# Fitting a minibinder to a DUF1330 surface

A surface that mixes charged side chains with glycines, prolines and methionines poses a chemical problem: a binder must fit the nonpolar patches and also repay any polar group it strips of water. The DUF1330 domain-containing protein from Deinococcus offered such a site to a 94-residue helical minibinder.

Target sequence: MPAYIIVNTRVSDPTRIQEYRDLAQQSVHQYGGRYLVRGGPMLMLEGEYHPERLVVLEFDSLERIREWYASEAYQKAKAARDGIAQFDMIAVEGLDVPL

Starting binder: SLELIRIFIRSAYQPIEEVRKILKENGVNLTKDEAMYLRGHIENVQLQIPVEKVKSEDDLINFIRKIAKRRGVSEKDIELIVIFARGYLKKLAQ

This is the structural model for those sequences.
């Protein structure tokens, strides 16, 4: 079952985020993930959810997401954003067949 | 300067309120939702600029226009991205 990470990204210092960006991308690719959405334009259609910037990642499974998140590679990236970014991140299992 | 241009290009994760603030300081008032939409286009453009090929602010603006147009950004929004880029560079120079 493919699985997805949905991240609301709030960056307080964009001039210092490049290290996180590079390390995070390397870690995602190392674990077989891919970016489906990466900070693109958003339209507010309805409701109270008002994210700053969205990232959507696809992995082969929730288990691969657990392995990636716990990995030395991602934890190094996570440390690089300490004090300059705050993330709201969840993972969700996808469908076997597109709707 | 070239260093400031490279800082702009690398600063792709701009907050919505920074986009609003810089545009307001340069004569454009956006709602939060308008700035949210524009912020995403700014990021898409910043990430595609070939940094080694940019030798001046004029080069930067030319790449911004070319990339945004290729991505299907409206002419109005292309001009707002240019205003943001010039305003951001002015802020960094202070």
């Amino acid at each position: 079952m493919p699985a997805y990470i949905i991240v609301n990204t709030r960056v307080s210092d964009p001039t210092r985020i490049q290290e996180y960006r590079d390390l995070a991308q390397q870690s995602v690719h190392q674990y077989g993930g891919r970016y489906l959405v990466r900070g693109g334009p958003m339209l507010m259609l309805e409701g109270e959810y008002h994210p700053e910037r969205l990232v959507v990642l696809e992995f082969d499974s929730l288990e691969r997401i657990r392995e990636w998140y716990a990995s030395e590679a991602y934890q190094k990236a996570k440390a690089a954003r300490d004090g300059i970014a705050q993330f709201d991140m969840i993972a969700v299992e996808g469908l076997d067949v597109p709707l | 300067s070239l260093e400031l241009i490279r800082i702009f290009i690398r600063s792709a994760y701009q907050p919505i309120e920074e986009v609003r603030k810089i545009l307001k300081e340069n004569g454009v008032n956006l709602t939060k939702d308008e700035a949210m939409y524009l912020r995403g286009h700014i990021e898409n453009v910043q990430l595609q600029i070939p940094v080694e090929k940019v030798k001046s602010e004029d080069d930067l603006i030319n790449f911004i226009r070319k990339i945004a147009k290729r991505r299907g950004v409206s002419e109005k929004d292309i001009e707002l991205i240019v205003i943001f880029a010039r305003g951001y560079l002015k802020k960094l120079a202070q």

Every structure was modelled, and whether a swap helped, hurt or left binding alone was decided by computation rather than measurement. Each variant was built on, and compared with, the best design so far, called the parent.

## The face of helix 3

G40N placed a side chain in the binder's helix 3, where Gly40 had only grazed the target's Gly39, Gly40 and Pro41. Engagement with the target was predicted to be severely impaired. The asparagine met the target's Pro41, but the binder's Asp33 and Tyr37 lost the target's Met44 and Leu43. The added bulk may have shifted the helix.

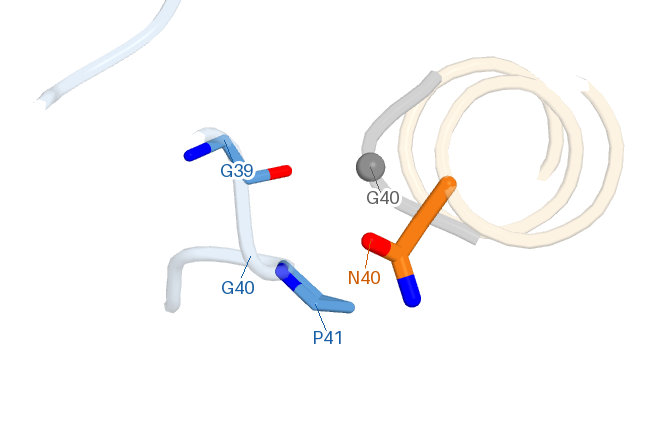
G40N is shown near the target's Gly39, Gly40 and Pro41, with the old residue gray, the new one orange and target residues blue. Dashes in these pictures mark polar contacts in a single prediction; the discussion ignores those that don't recur across predictions.

In R10K+A12L+E43A+L47V, the outgoing Arg10 had touched the target's Gln18, Ala12 and Leu47 had lain by its Arg21, and Glu43 had rested on its Gly39 and salt-bridged its Arg53. Versus the parent, this variant was predicted to be a far weaker binder. No reliable complex emerged, and no single swap could be blamed.

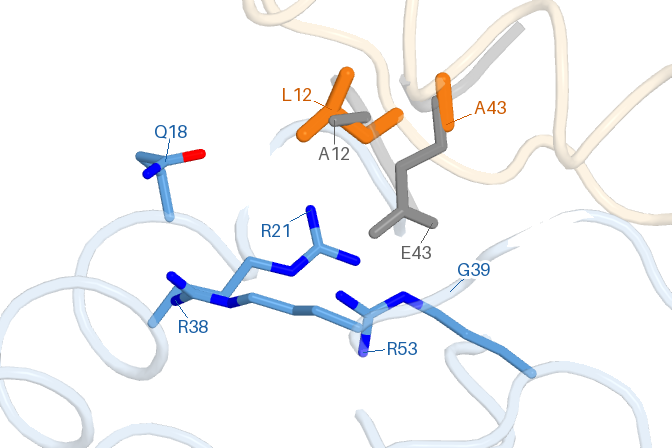
E43A and A12L are shown with the target's Gln18, Arg21, Arg38, Gly39 and Arg53.

I7S+K32R+E43N+N44Q replaced Glu43, Ile7 (against the target's Thr15), Lys32 (grazing its His50) and Asn44 (grazing its Arg38, Gly40 and Pro41). Binding was expected to be weaker than the parent's. Ser7 barely reached the target, but Arg32 paired with the target's Glu52, Asn43 hydrogen-bonded to its Arg53, and Gln44 bonded to the backbone of its Arg38 and Gly39. These gains apparently could not offset the lost charge pair and packing.

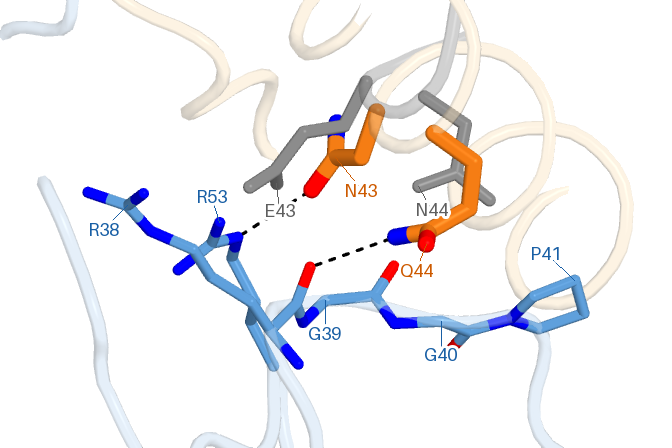
E43N and N44Q are shown with the target's Arg38 to Pro41 and Arg53.

S11V+E43P altered Glu43 together with Ser11, a loop residue resting on the target's Pro14 and Thr15. Modelled engagement was greatly impaired, and no trustworthy placement was found. Proline removes the charge and tends to disrupt helices, though the valine may also have contributed.

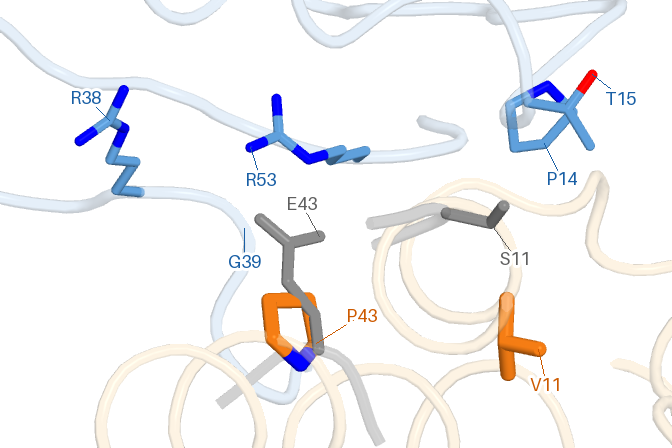
E43P and S11V are laid onto the parent's pose near the target's Pro14, Thr15, Gly39 and Arg53.

## The first loop and its neighbours

Y13H+I16V+Y37E+G40I changed Gly40 and three other binder positions. Tyr13 had lain against the target's Val11, Ile17, Arg21 and Arg53, Ile16 against its Glu52, and Tyr37 against its Pro41 and Leu43. The variant was computed to be a much weaker binder than the parent, with no dependable pose. Crowding at position 40 was one of several possible causes.

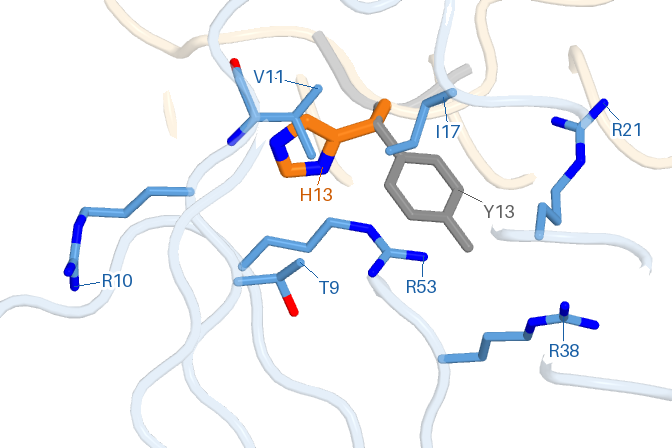
Y13H is laid onto the parent's pose near the target's Val11, Ile17, Arg21 and Arg53.

S11N+I16S replaced the binder's Ser11 and Ile16, whose backbone had bonded to the target's Glu52. Binding was expected to fall below the parent's. Ser16 kept that bond and added another, but no longer packed on the glutamate, while Asn11 touched only the target's Pro14. The binder's Ile7 and Gln14 also lost contact, so reduced packing probably outweighed the new bond.

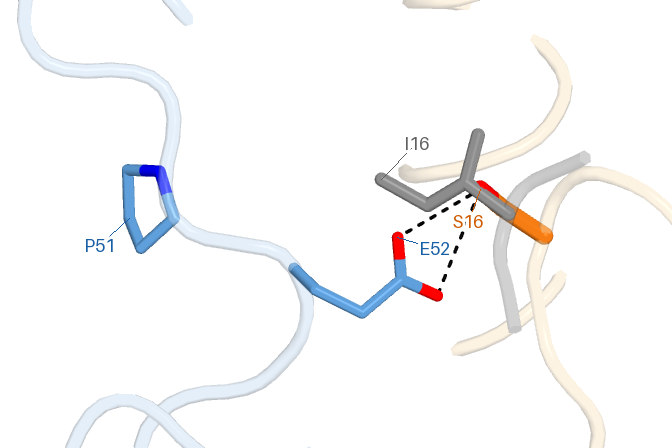
I16S is shown with the target's Pro51 and Glu52.

E43R reversed the charge of the binder glutamate paired with the target's Arg53. Engagement was predicted to be drastically impaired. The model gave no convincing complex, consistent with repulsion replacing a salt bridge.

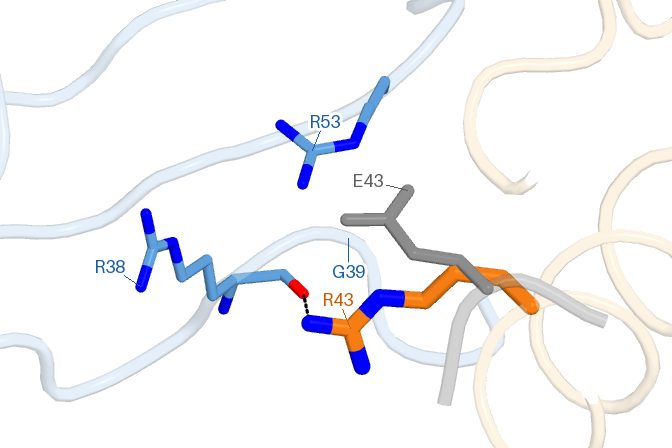
E43R is shown with the target's Arg38, Gly39 and Arg53.

R39Y removed a helix 3 arginine that had bonded to the backbone of the target's Gly39 and lain against its Arg53, despite their like charges. Versus the parent, this was probably a far weaker binder, by prediction. The tyrosine found no steady partner, and the binder's Ile7, Ser11 and Met36 each lost a contact. Arginine's reach and hydrogen bonding seemed worth the repulsion.

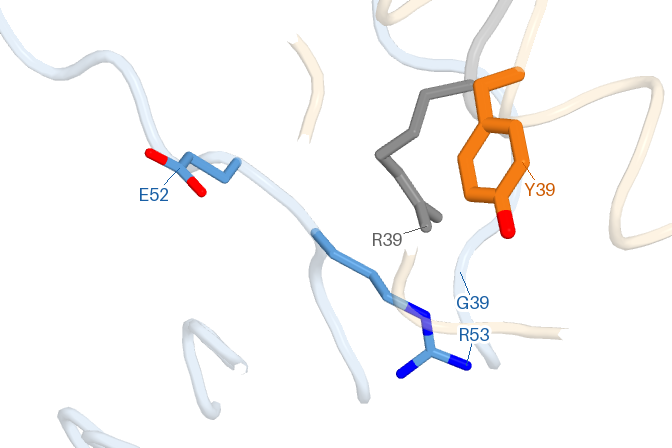
R39Y is shown with the target's Gly39, Glu52 and Arg53.

## Around the target's arginines

Y13E+N44Q replaced the loop tyrosine lying against the target's Arg21 and Arg53, and the asparagine beside its glycine loop. Binding was expected to be stronger than the parent's, and this variant became the new parent. Glu13 kept the tyrosine's packing partners and salt-bridged both arginines, while the binder's Glu43 now also paired with the target's Arg21. The longer Gln44 reached the backbone of the target's Arg38 and Gly39. Both swaps made chemical sense, but their contributions were not separated.

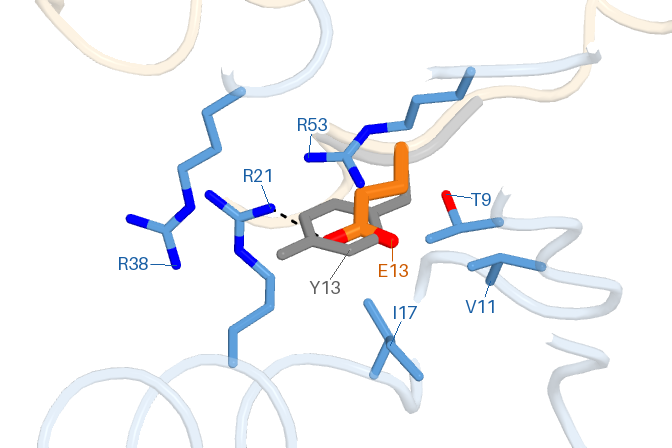
Y13E is shown with the target's Val11, Ile17, Arg21, Arg38 and Arg53.

E43L put a nonpolar side chain where the glutamate now bridged the target's Arg21 and Arg53. Computed engagement was heavily impaired. Leucine still packed on the target's Gly39 and Arg53, suggesting that filling the space could not substitute for charge.

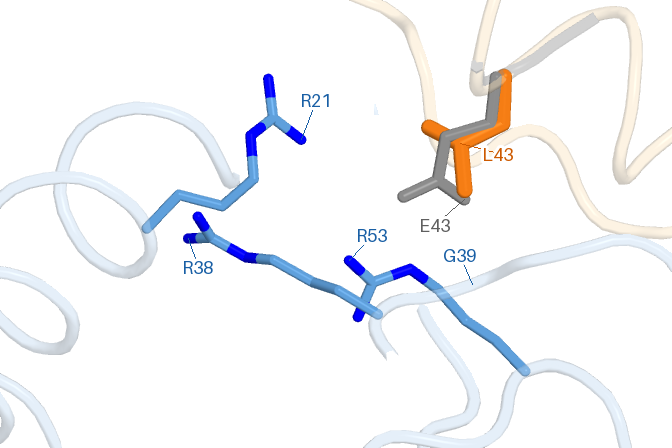
E43L is shown with the target's Arg21, Arg38, Gly39 and Arg53.

Q14E+L47Y changed Gln14, against the target's Pro14, and Leu47, now only brushing its Arg21. The variant was predicted to be about as good a binder as the parent, and was not carried forward. Glu14 kept the proline contact and Tyr47 hydrogen-bonded to the target's Arg53, but the binder's Glu43 lost its bridge to the target's Arg21. Gain and loss may have cancelled.

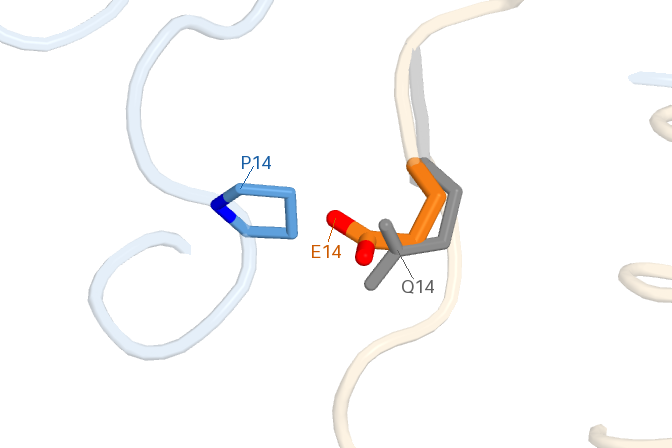
Q14E is shown with the target's Pro14.

E43K exchanged the binder's doubly paired glutamate for lysine. Binding was expected to be far weaker than the parent's. No credible pose remained, presumably because another positive charge faced the target's arginines.

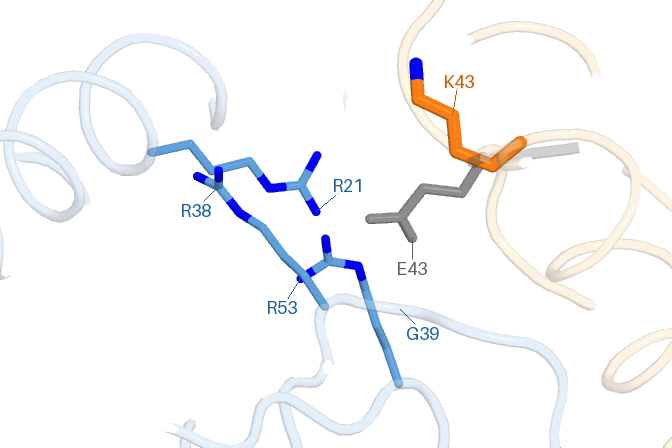
E43K is shown with the target's Arg21, Arg38, Gly39 and Arg53.

S11Y enlarged the loop serine resting on the target's Pro14. Engagement was predicted to be impaired. The tyrosine touched the target's Pro14 and Thr15, but the binder's Glu13 lost the target's Val11 and Ile17, and Gln14 lost its proline contact. The ring probably displaced the loop.

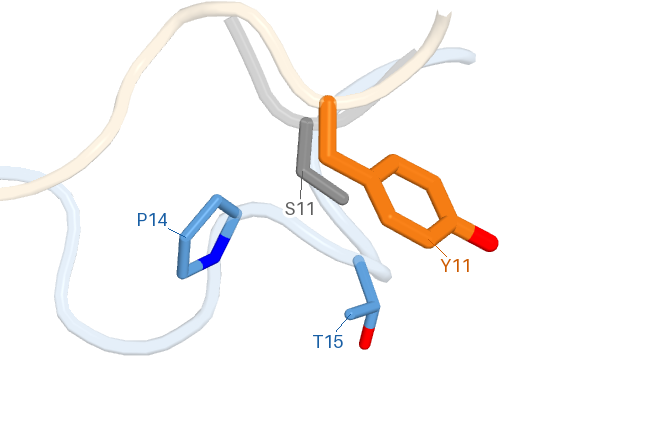
S11Y is shown with the target's Pro14 and Thr15.

I7W+G40A+E43K+Y88F altered the binder's Gly40 and Glu43, along with Ile7 and Tyr88, which had respectively pressed on and skimmed the target's Thr15. Versus the parent, the variant was modelled as a far weaker binder, without a reliable pose. E43K alone had done as much, so little could be learned about the other swaps.

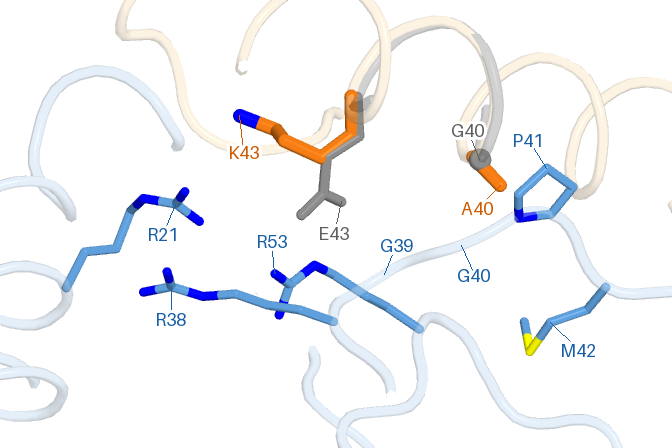
E43K and G40A are laid onto the parent's pose near the target's Arg21, Arg38 to Met42 and Arg53.

## Helix 3 and the loop side by side

L47D replaced the helix 3 leucine that scarcely reached the target's Arg21. Binding was expected to exceed the parent's, and the swap was kept. Asp47 formed salt bridges with the target's Arg21 and Arg38. Since it was the only change, matching this basic patch with an acid was the likely cause.

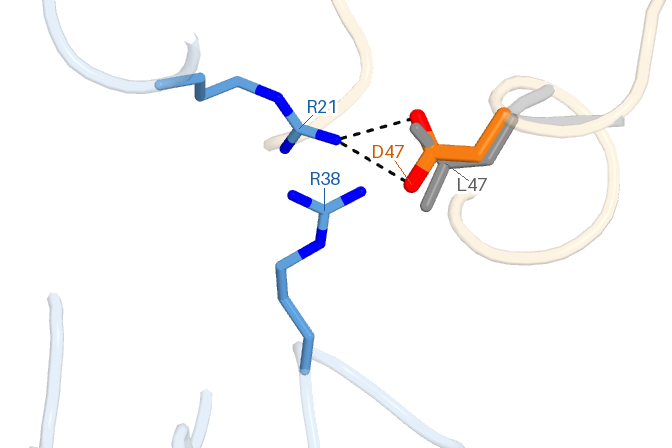
L47D is shown with the target's Arg21 and Arg38.

R6K+I7L+E13D+K90E changed Ile7, on the target's Thr15, and Glu13, paired with its Arg21 and Arg53; the binder's Arg6 and Lys90 had made no lasting contact. Engagement was predicted to be enhanced, making this the parent. Leu7 and Asp13 kept their predecessors' partners, and Lys6 and Glu90 stayed clear of the target. The binder's Ala12 gained a backbone hydrogen bond with the target's Pro14 and packed on its Arg21. The shorter acid may have drawn the loop closer, although no swap was tested alone.

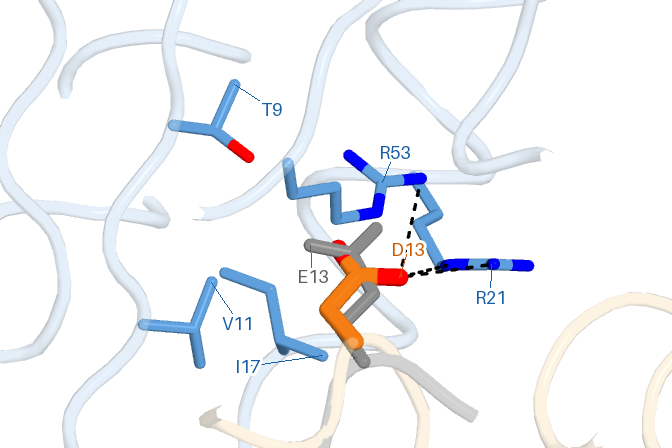
E13D is shown with the target's Val11, Ile17, Arg21 and Arg53.

E43A trimmed the binder glutamate that still bridged the target's Arg21 and Arg53. The variant was computed to be a weaker binder than the parent. Alanine merely grazed the target's Gly39, and the binder's Ala12 and Gln44 each lost a hydrogen bond. The neighbouring acids apparently could not fully cover the loss.

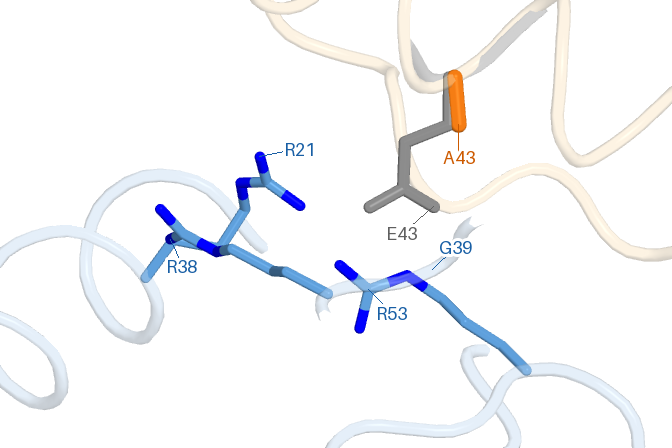
E43A is shown with the target's Arg21, Arg38, Gly39 and Arg53.

## The whole interface

The best design carried R6K+I7L+E13D+N44Q+L47D+K90E. It was predicted to bind far better than the starting design, with a confidently modelled interface.

Final binder: SLELIKLFIRSADQPIEEVRKILKENGVNLTKDEAMYLRGHIEQVQDQIPVEKVKSEDDLINFIRKIAKRRGVSEKDIELIVIFARGYLEKLAQ

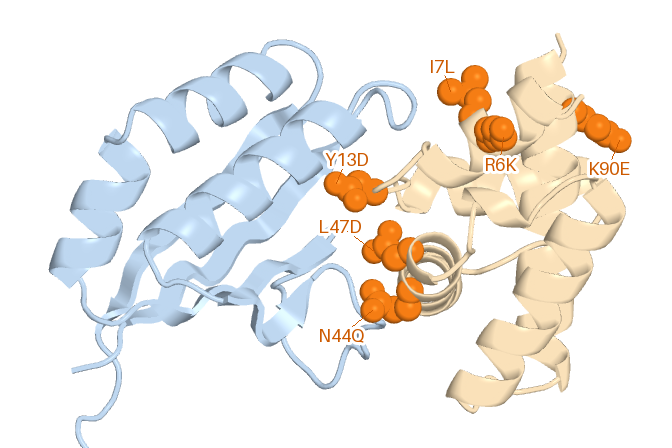
The final complex shows the target in pale blue, the binder in pale orange and the side chains that differ from the start as orange spheres.

Above all, the predictions favored acids at binder positions 13, 43 and 47, facing the target's Arg21, Arg38 and Arg53. Every variant lacking Glu43 fared worse, and a positive charge or leucine there was especially costly.

Along the target's glycine loop, the models favored the binder's Arg39 and Gly40, and retained Gln44 as a partner for the target's backbone. The binder's Met36, Tyr37 and His41 covered the target's stretch from Pro41 to Met44, though none was tested alone. Elsewhere the preferred design had aliphatic residues at binder positions 7 and 16 and a small serine at 11. The predictions argued against adding bulk at 11 or 40, replacing Arg39 with tyrosine, or leaving the target's arginines without acidic partners.